Side-chain substitutions in a minibinder against an FDX-ACB domain

The starting design is a helical minibinder of 91 residues. It sits against strands and neighbouring loops of its target, the FDX-ACB domain of the phenylalanine–tRNA ligase beta subunit from Dehalococcoides mccartyi.

Target: NRFPSVERDLALVLDRSITNRQVTDIISEFDLVKNVELFDMYQGKQVAEDKKSLAYHLLFQSDTHTLKDADVDSVMNQILKRLNTETGAVLR

Starting design: MSEIIRRIFEIFRTYSFDEALERIARVYVEEIQKDDLSPEDQYALQAVFYMYRYRVGEISREFVRDVLEYSAGYKSEYVYRVYRILKAKLN

In silico complex, binder last:
Amino acid sequence: NRFPSVERDLALVLDRSITNRQVTDIISEFDLVKNVELFDMYQGKQVAEDKKSLAYHLLFQSDTHTLKDADVDSVMNQILKRLNTETGAVLR
Amino acid sequence: MSEIIRRIFEIFRTYSFDEALERIARVYVEEIQKDDLSPEDQYALQAVFYMYRYRVGEISREFVRDVLEYSAGYKSEYVYRVYRILKAKLN
């Protein structure tokens, strides 16, 4: 691919019952996201007892143009809205 | 004893403490992708993963102590044995 990629991290707090697959299936529906990788799962004092934290590396890339930060921010906001609506996830 | 727990103890028997932490931390990253960790396996692996992060300077001693104590609250003989191994190295 000819265009630069953009990396962002996404850290979520969500119910312990929500799986990595549920989250990654949602994120992967966004064409600009070329890779999503879970790199940390945390259960402990700093989150509510019935919750966990999942943290992801996201790789954004366009096949047609160089992405601007605003483009990535817009897609990030859409991803967060979808995750909140479908799983109850919120930003950590 | 689960296979993950058996592997944790084997790694601690085989490698130095810091080498064992690093190897088990990689196991945790691989296993959390799969959505099939039991609570016992989750708490054992998490304790080691966060001890590794402490030993490489990523988190504070107080934070890792809290993680270890939280994991030890899960009622499992094996999680408690992992906790004791880790606590012995927490200064």
């Amino acid at each position: 691919n000819r265009f630069p990629s953009v990396e962002r991290d996404l850290a979520l707090v969500l119910d312990r019952s929500i799986t990595n697959r549920q989250v990654t299936d949602i994120i992967s529906e966004f064409d600009l996201v070329k890779n999503v990788e879970l790199f940390d799962m945390y259960q402990g004092k700093q989150v509510a007892e019935d919750k966990k934290s999942l943290a992801y590396h996201l790789l954004f890339q366009s096949d047609t143009h160089t992405l601007k930060d605003a483009d990535v921010d817009s897609v990030m906001n859409q991803i967060l809205k979808r995750l909140n609506t479908e799983t109850g996830a919120v930003l950590r | 004893m689960s296979e993950i727990i058996r592997r944790i103890f084997e790694i601690f028997r085989t490698y130095s403490f810091d080498e064992a932490l690093e190897r088990i931390a990689r196991v945790y990253v691989e296993e959390i992708q799969k959505d099939d960790l039991s609570p016992e396996d989750q708490y054992a692996l998490q304790a080691v993963f966060y001890m590794y992060r402490y030993r490489v300077g990523e988190i504070s001693r107080e934070f890792v102590r809290d993680v270890l104590e939280y994991s030890a609250g899960y009622k499992s003989e094996y999680v408690y044995r992992v906790y004791r191994i880790l606590k012995a190295k927490l200064n």

All structures, and all judgements of whether binding rises, falls or holds, are computed rather than measured.

From binder helix 2, Tyr28, Ile32 and Gln33 meet the target strand between Leu38 and Met41, while Asp35, in the following loop, hydrogen-bonds to the backbone of target Asn20 and Arg21. Helix 3 presents Tyr43, Gln46, Tyr50 and Arg53 to a surface formed by target Arg16, Asp40, Tyr42 and Gln43. From helix 4, Phe63 and Tyr70 lie along the target segment from Tyr42 to Gln46. Each variant is made from, and compared with, the best design so far, called the working design.

1. The predicted outcome of Q33I for engagement of the target is a loss. Binder Gln33 hydrogen-bonds to the backbone of target Leu38. Isoleucine rests against that residue instead and keeps the main-chain bond to target Asn20. A branched side chain may fit this site less well than slender, flexible glutamine, which is retained.

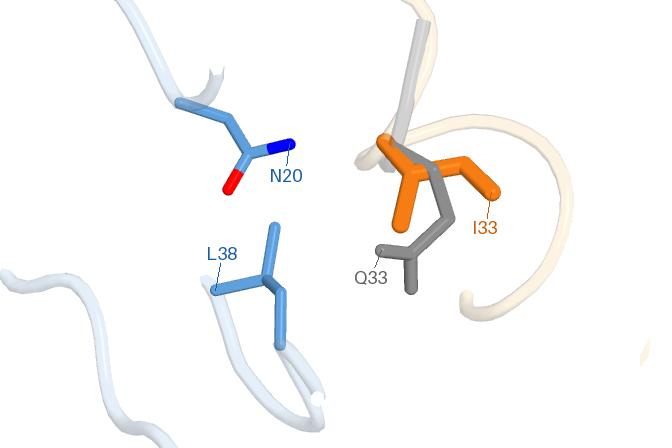
Q33I, with the old side chain in gray, the new one in orange and target Asn20 and Leu38 in blue. Only one of the repeated predictions is pictured each time, with dashes for its possible hydrogen bonds; the text counts only contacts that most of the models share.

2. When it comes to V29L, modelled binding gets slightly better. Binder Val29, in helix 2, only grazes target Leu38 and Phe39, whereas leucine settles against Phe39. The extra carbon probably supplies the reach for a useful hydrophobic contact. V29L enters the working design.

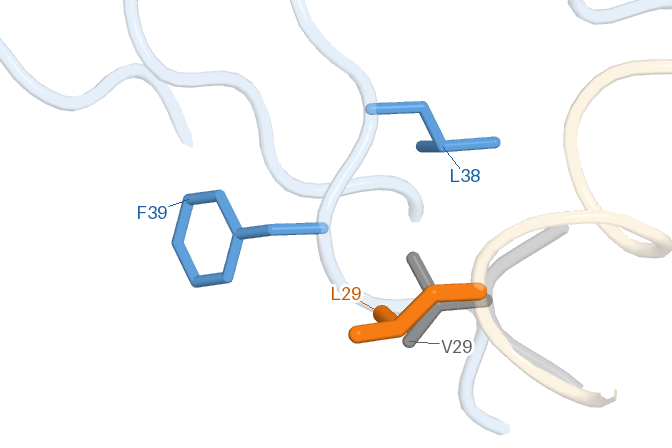
V29L beside target Leu38 and Phe39.

3. The Y28N variant is predicted to leave the binder about as able to bind the target. Binder Tyr28 hydrogen-bonds to target Asp40 and the backbone of Met41, while the shorter asparagine makes no lasting contact. A new contact between binder Phe49 and target Asp40 may compensate, although others are lost. The working design keeps Tyr28.

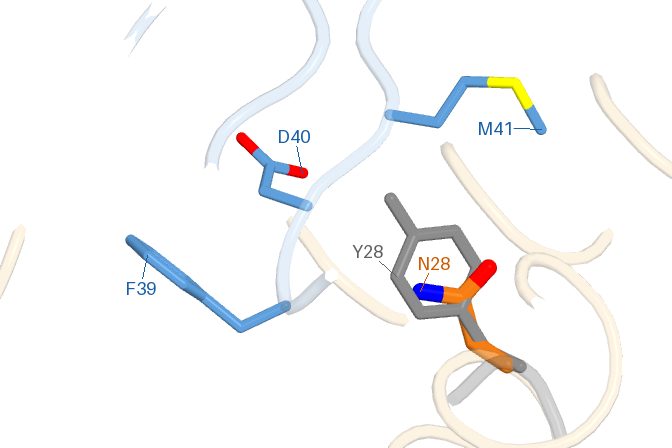
Y28N beside target Phe39, Asp40 and Met41.

4. The Q46M variant brings no real gain or loss in computed binding. Binder Gln46, in helix 3, lies against target Tyr42 and hydrogen-bonds to the backbone of Gln43. Methionine gives up the bond but packs against both residues, apparently an even exchange. The substitution is not adopted.

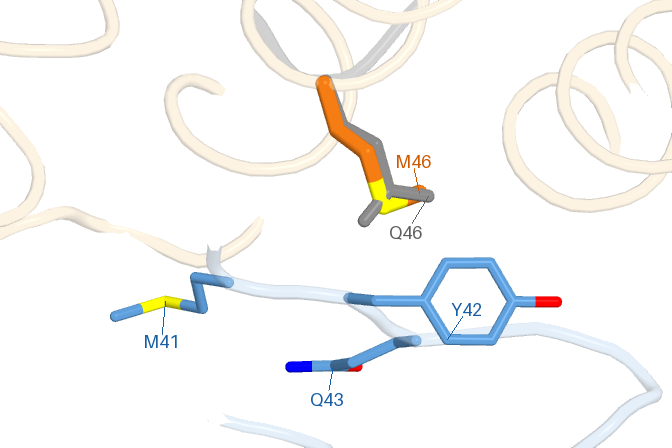
Q46M beside target Met41, Tyr42 and Gln43.

5. In the D35E variant, the predicted association with the target is far weaker than in the working design. Binder Asp35 nestles against target Thr19 and Asn20 and hydrogen-bonds to the backbone of Asn20 and Arg21. Glutamate trades this arrangement for packing and a salt bridge with Arg21, and binder Leu29 and Gln33 lose their contacts with target Phe39 and Asn20, respectively. Since the charge is unchanged, the added length is the likely cause. Asp35 stays.

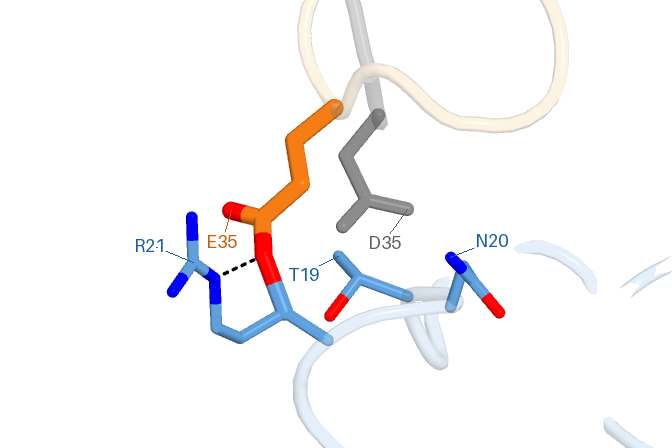
D35E beside target Thr19, Asn20 and Arg21.

6. With L29Q+Q46N, the binder is expected to hold the target far less tightly. Polar glutamine at binder position 29 scarcely reaches target Phe39. Asparagine at position 46 keeps the bond to the backbone of target Gln43 but no longer lies against Tyr42. Reduced packing on both aromatic rings may explain the result, but the two effects cannot be separated. Neither substitution is kept.

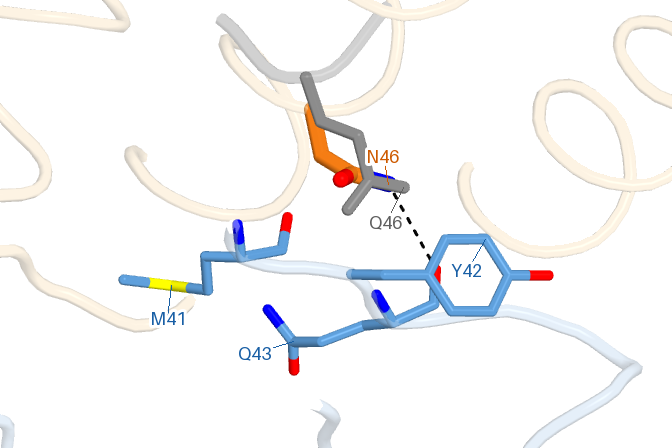
Q46N beside target Met41, Tyr42 and Gln43.

7. The computed outcome of Q33V for target engagement is a loss. Like isoleucine, valine keeps the main-chain bond to target Asn20 and replaces the hydrogen bond to Leu38 with nonpolar contact. A smaller branched residue thus seems no substitute for glutamine either, and the working design is unchanged.

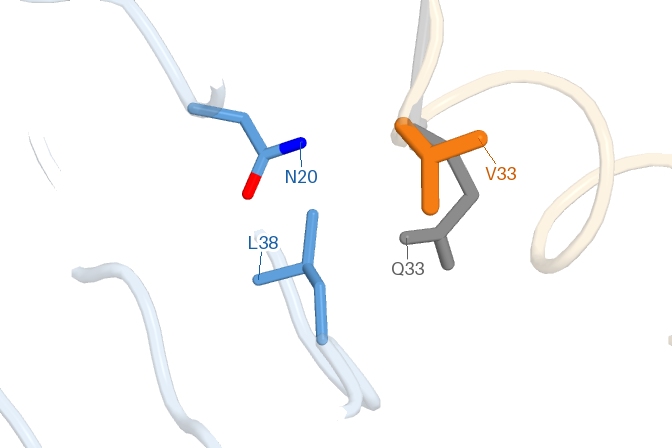
Q33V beside target Asn20 and Leu38.

8. As for F63L, predicted binding gets better. In the working design, binder Phe63 of helix 4 only brushes target Gln46, and leucine does the same. Elsewhere, binder Gln42 loses its contacts with target Gln43. The contacts do not explain the improvement. F63L is carried forward alongside V29L.

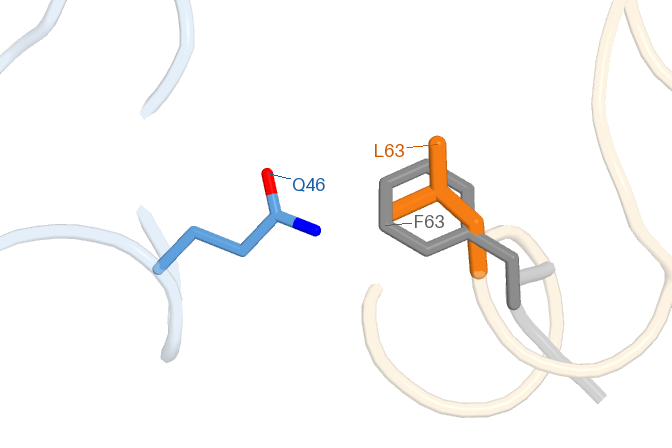
F63L beside target Gln46.

9. The Q42F+D66E variant is predicted to leave the binder better able to bind the target. In helix 3, binder Gln42 touches target Met41 and hydrogen-bonds to its backbone, whereas phenylalanine spreads across both Met41 and Gln43. In helix 4, Glu66 stays against target Lys45 without the salt bridge that Asp66 makes, and binder Tyr70 also comes to rest on that lysine. Broader packing may outweigh the lost polar bonds, though this variant alone cannot apportion the credit. Both substitutions join the working design.

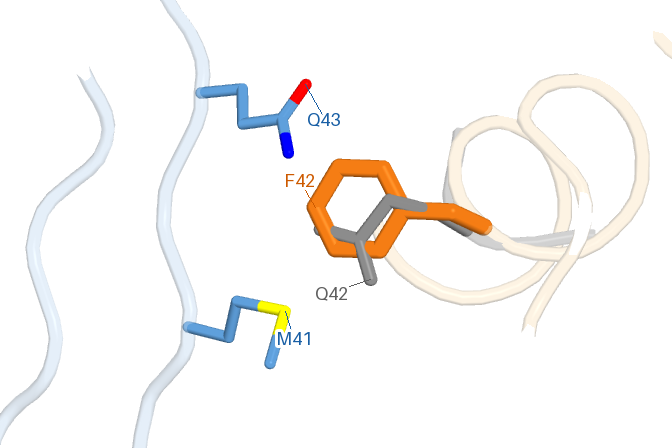
Q42F beside target Met41 and Gln43.

10. The F42Q variant is one to drop, as its modelled binding is worse. Glutamine recovers the hydrogen bond to the backbone of target Met41 but gives up the packing on Gln43. Because binder Glu66 remains, this reversal isolates position 42 and shows that phenylalanine contributes in its own right, probably by covering more of the target with its broad ring. Phe42 stays.

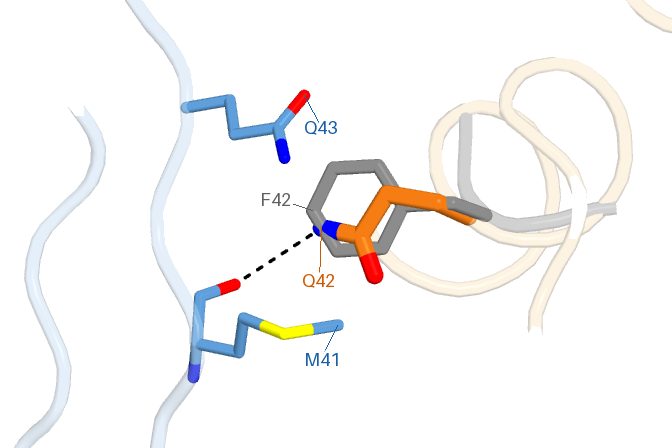
F42Q beside target Met41 and Gln43.

11. In the V27I variant, the computed association is about as strong as in the working design. Position 27 belongs to binder helix 2, but neither valine nor isoleucine is in steady contact with the target, so the added carbon presumably has nothing there to engage. Val27 is retained.

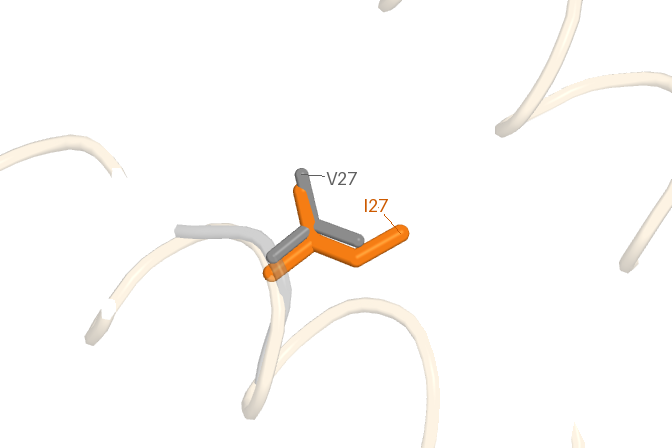
V27I, with no target residue close enough to be drawn.

12. With L63E+E66D, the binder is expected to hold the target about as tightly. Glutamate at binder position 63, like leucine, merely skims target Gln46. Asp66 restores the salt bridge to target Lys45, while binder Tyr70 loses its contact with that lysine. These changes may offset one another, but the individual effects are unresolved. The pair is not adopted.

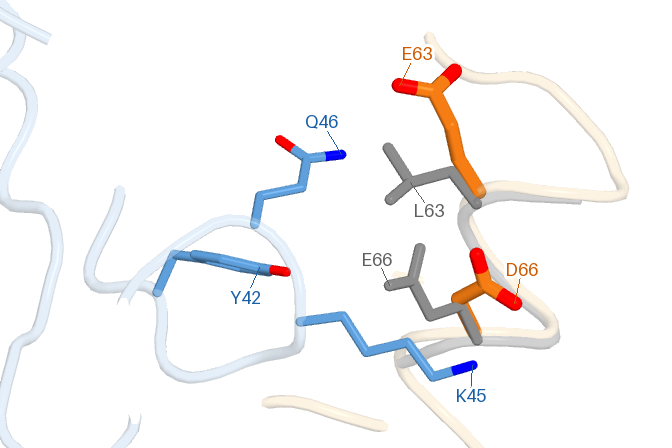
L63E+E66D beside target Tyr42, Lys45 and Gln46.

13. The predicted outcome of P39K+E66D for target engagement is essentially no change. Neither proline nor lysine at binder position 39, in helix 3, makes a lasting target contact. Asp66 both packs and pairs its charge with target Lys45, but binder Tyr70 again leaves that lysine, and binder Tyr43 loses its hydrogen bond to target Arg16. Once more, a variant with the salt bridge shows no net advantage, and the working design stands.

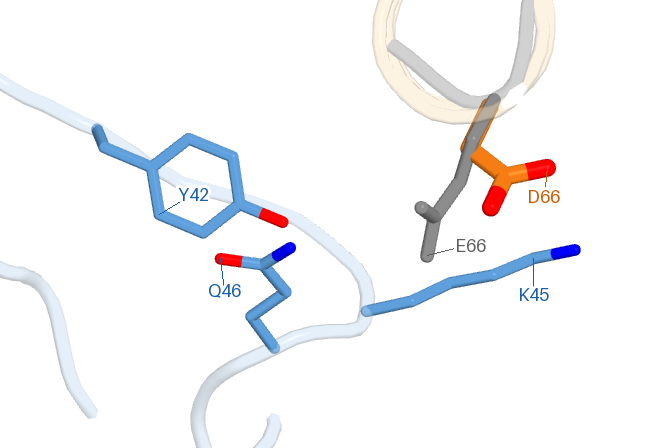
E66D beside target Tyr42, Lys45 and Gln46.

14. When it comes to D35W, modelled binding gets far worse. Tryptophan leans on target Arg21 but makes none of aspartate's hydrogen bonds to the target backbone. As with glutamate, the contacts of binder Leu29 with target Phe39 and of binder Gln33 with target Asn20 disappear. This shared pattern suggests that a short carboxylate in the loop also helps to seat helix 2. Asp35 is kept.

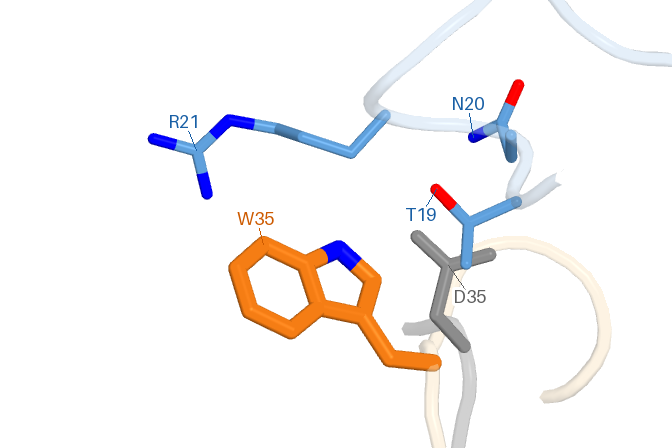
D35W beside target Thr19, Asn20 and Arg21.

15. The Q33H variant is predicted to leave the binder less able to bind the target. Histidine preserves the hydrogen bonds to target Asn20 and Leu38 and adds packing on Leu38, so the contacts do not account for the decline. A missing hydrogen bond therefore cannot explain all three results at binder position 33. The site may instead prefer the shape of glutamine to a ring or a branch near the backbone. Gln33 remains.

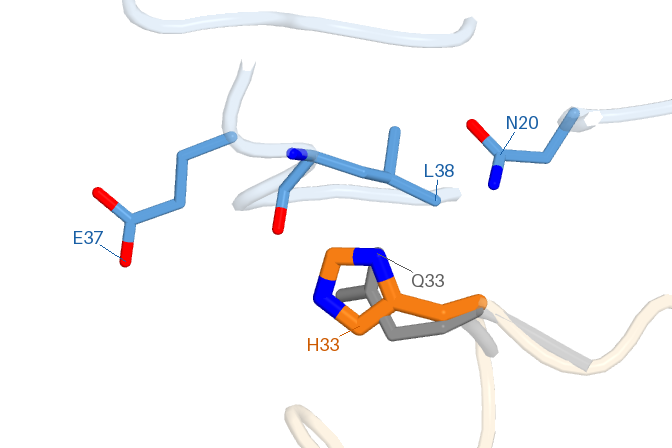
Q33H beside target Asn20, Glu37 and Leu38.

16. The Q46W+E66W variant is set aside, with far worse computed binding. In the working design, binder Gln46 hydrogen-bonds to the backbone of target Gln43, and binder Glu66 rests on target Lys45. With both tryptophans, the binder cannot be placed reliably on the target, so no new contacts can be described. Crowding is plausible, but it cannot be assigned to either position.

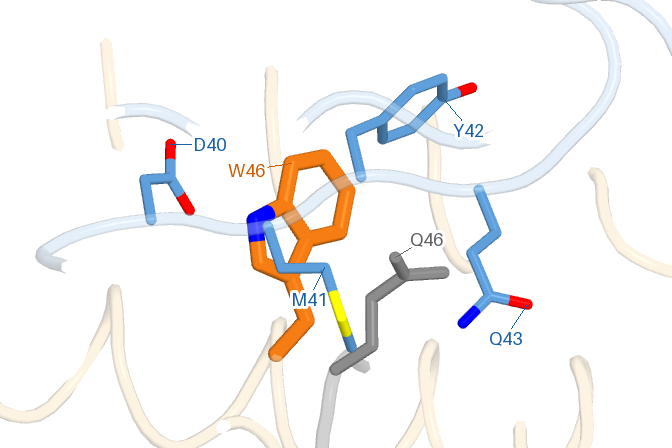
Q46W beside target Asp40, Met41, Tyr42 and Gln43.

The best design overall is variant 9, which carries V29L+Q42F+F63L+D66E. It is predicted to bind far better than the starting design, and its interface is modelled with confidence.

Final design: MSEIIRRIFEIFRTYSFDEALERIARVYLEEIQKDDLSPEDFYALQAVFYMYRYRVGEISRELVREVLEYSAGYKSEYVYRVYRILKAKLN

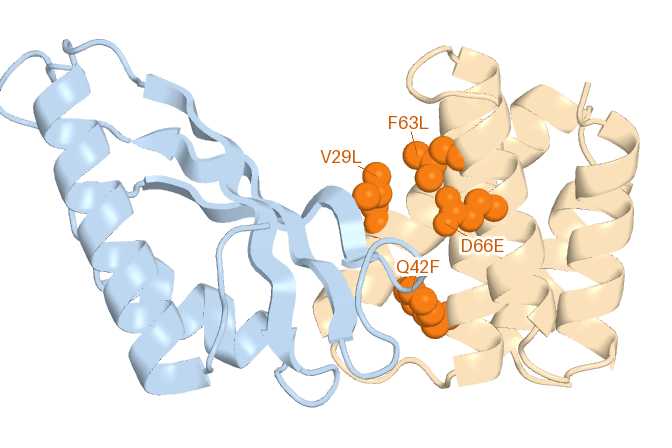
The final complex, with the target in pale blue, the binder in pale orange and the side chains that differ from the start as orange spheres.

Against this target, the predictions favor precisely fitted polar residues near the target backbone, with hydrophobic packing alongside. Binder position 35 calls for aspartate, facing the backbone of target Asn20 and Arg21, and position 33 does best with glutamine beside target Leu38. Phenylalanine is preferred at position 42, across target Met41 and Gln43, and leucine at position 29 gives a slight gain against target Phe39. Leucine also outperforms phenylalanine at position 63, for no evident reason. Binder Ile32, Tyr43, Tyr50 and Tyr70 supply much of the remaining interface, although no variant tests them.

The predictions tolerate asparagine at binder position 28 and methionine at 46, and apparently either acidic residue at 66. They disfavor a longer or bulkier residue at 35, isoleucine, valine or histidine at 33, glutamine at 29 combined with asparagine at 46, and tryptophans at 46 and 66 together.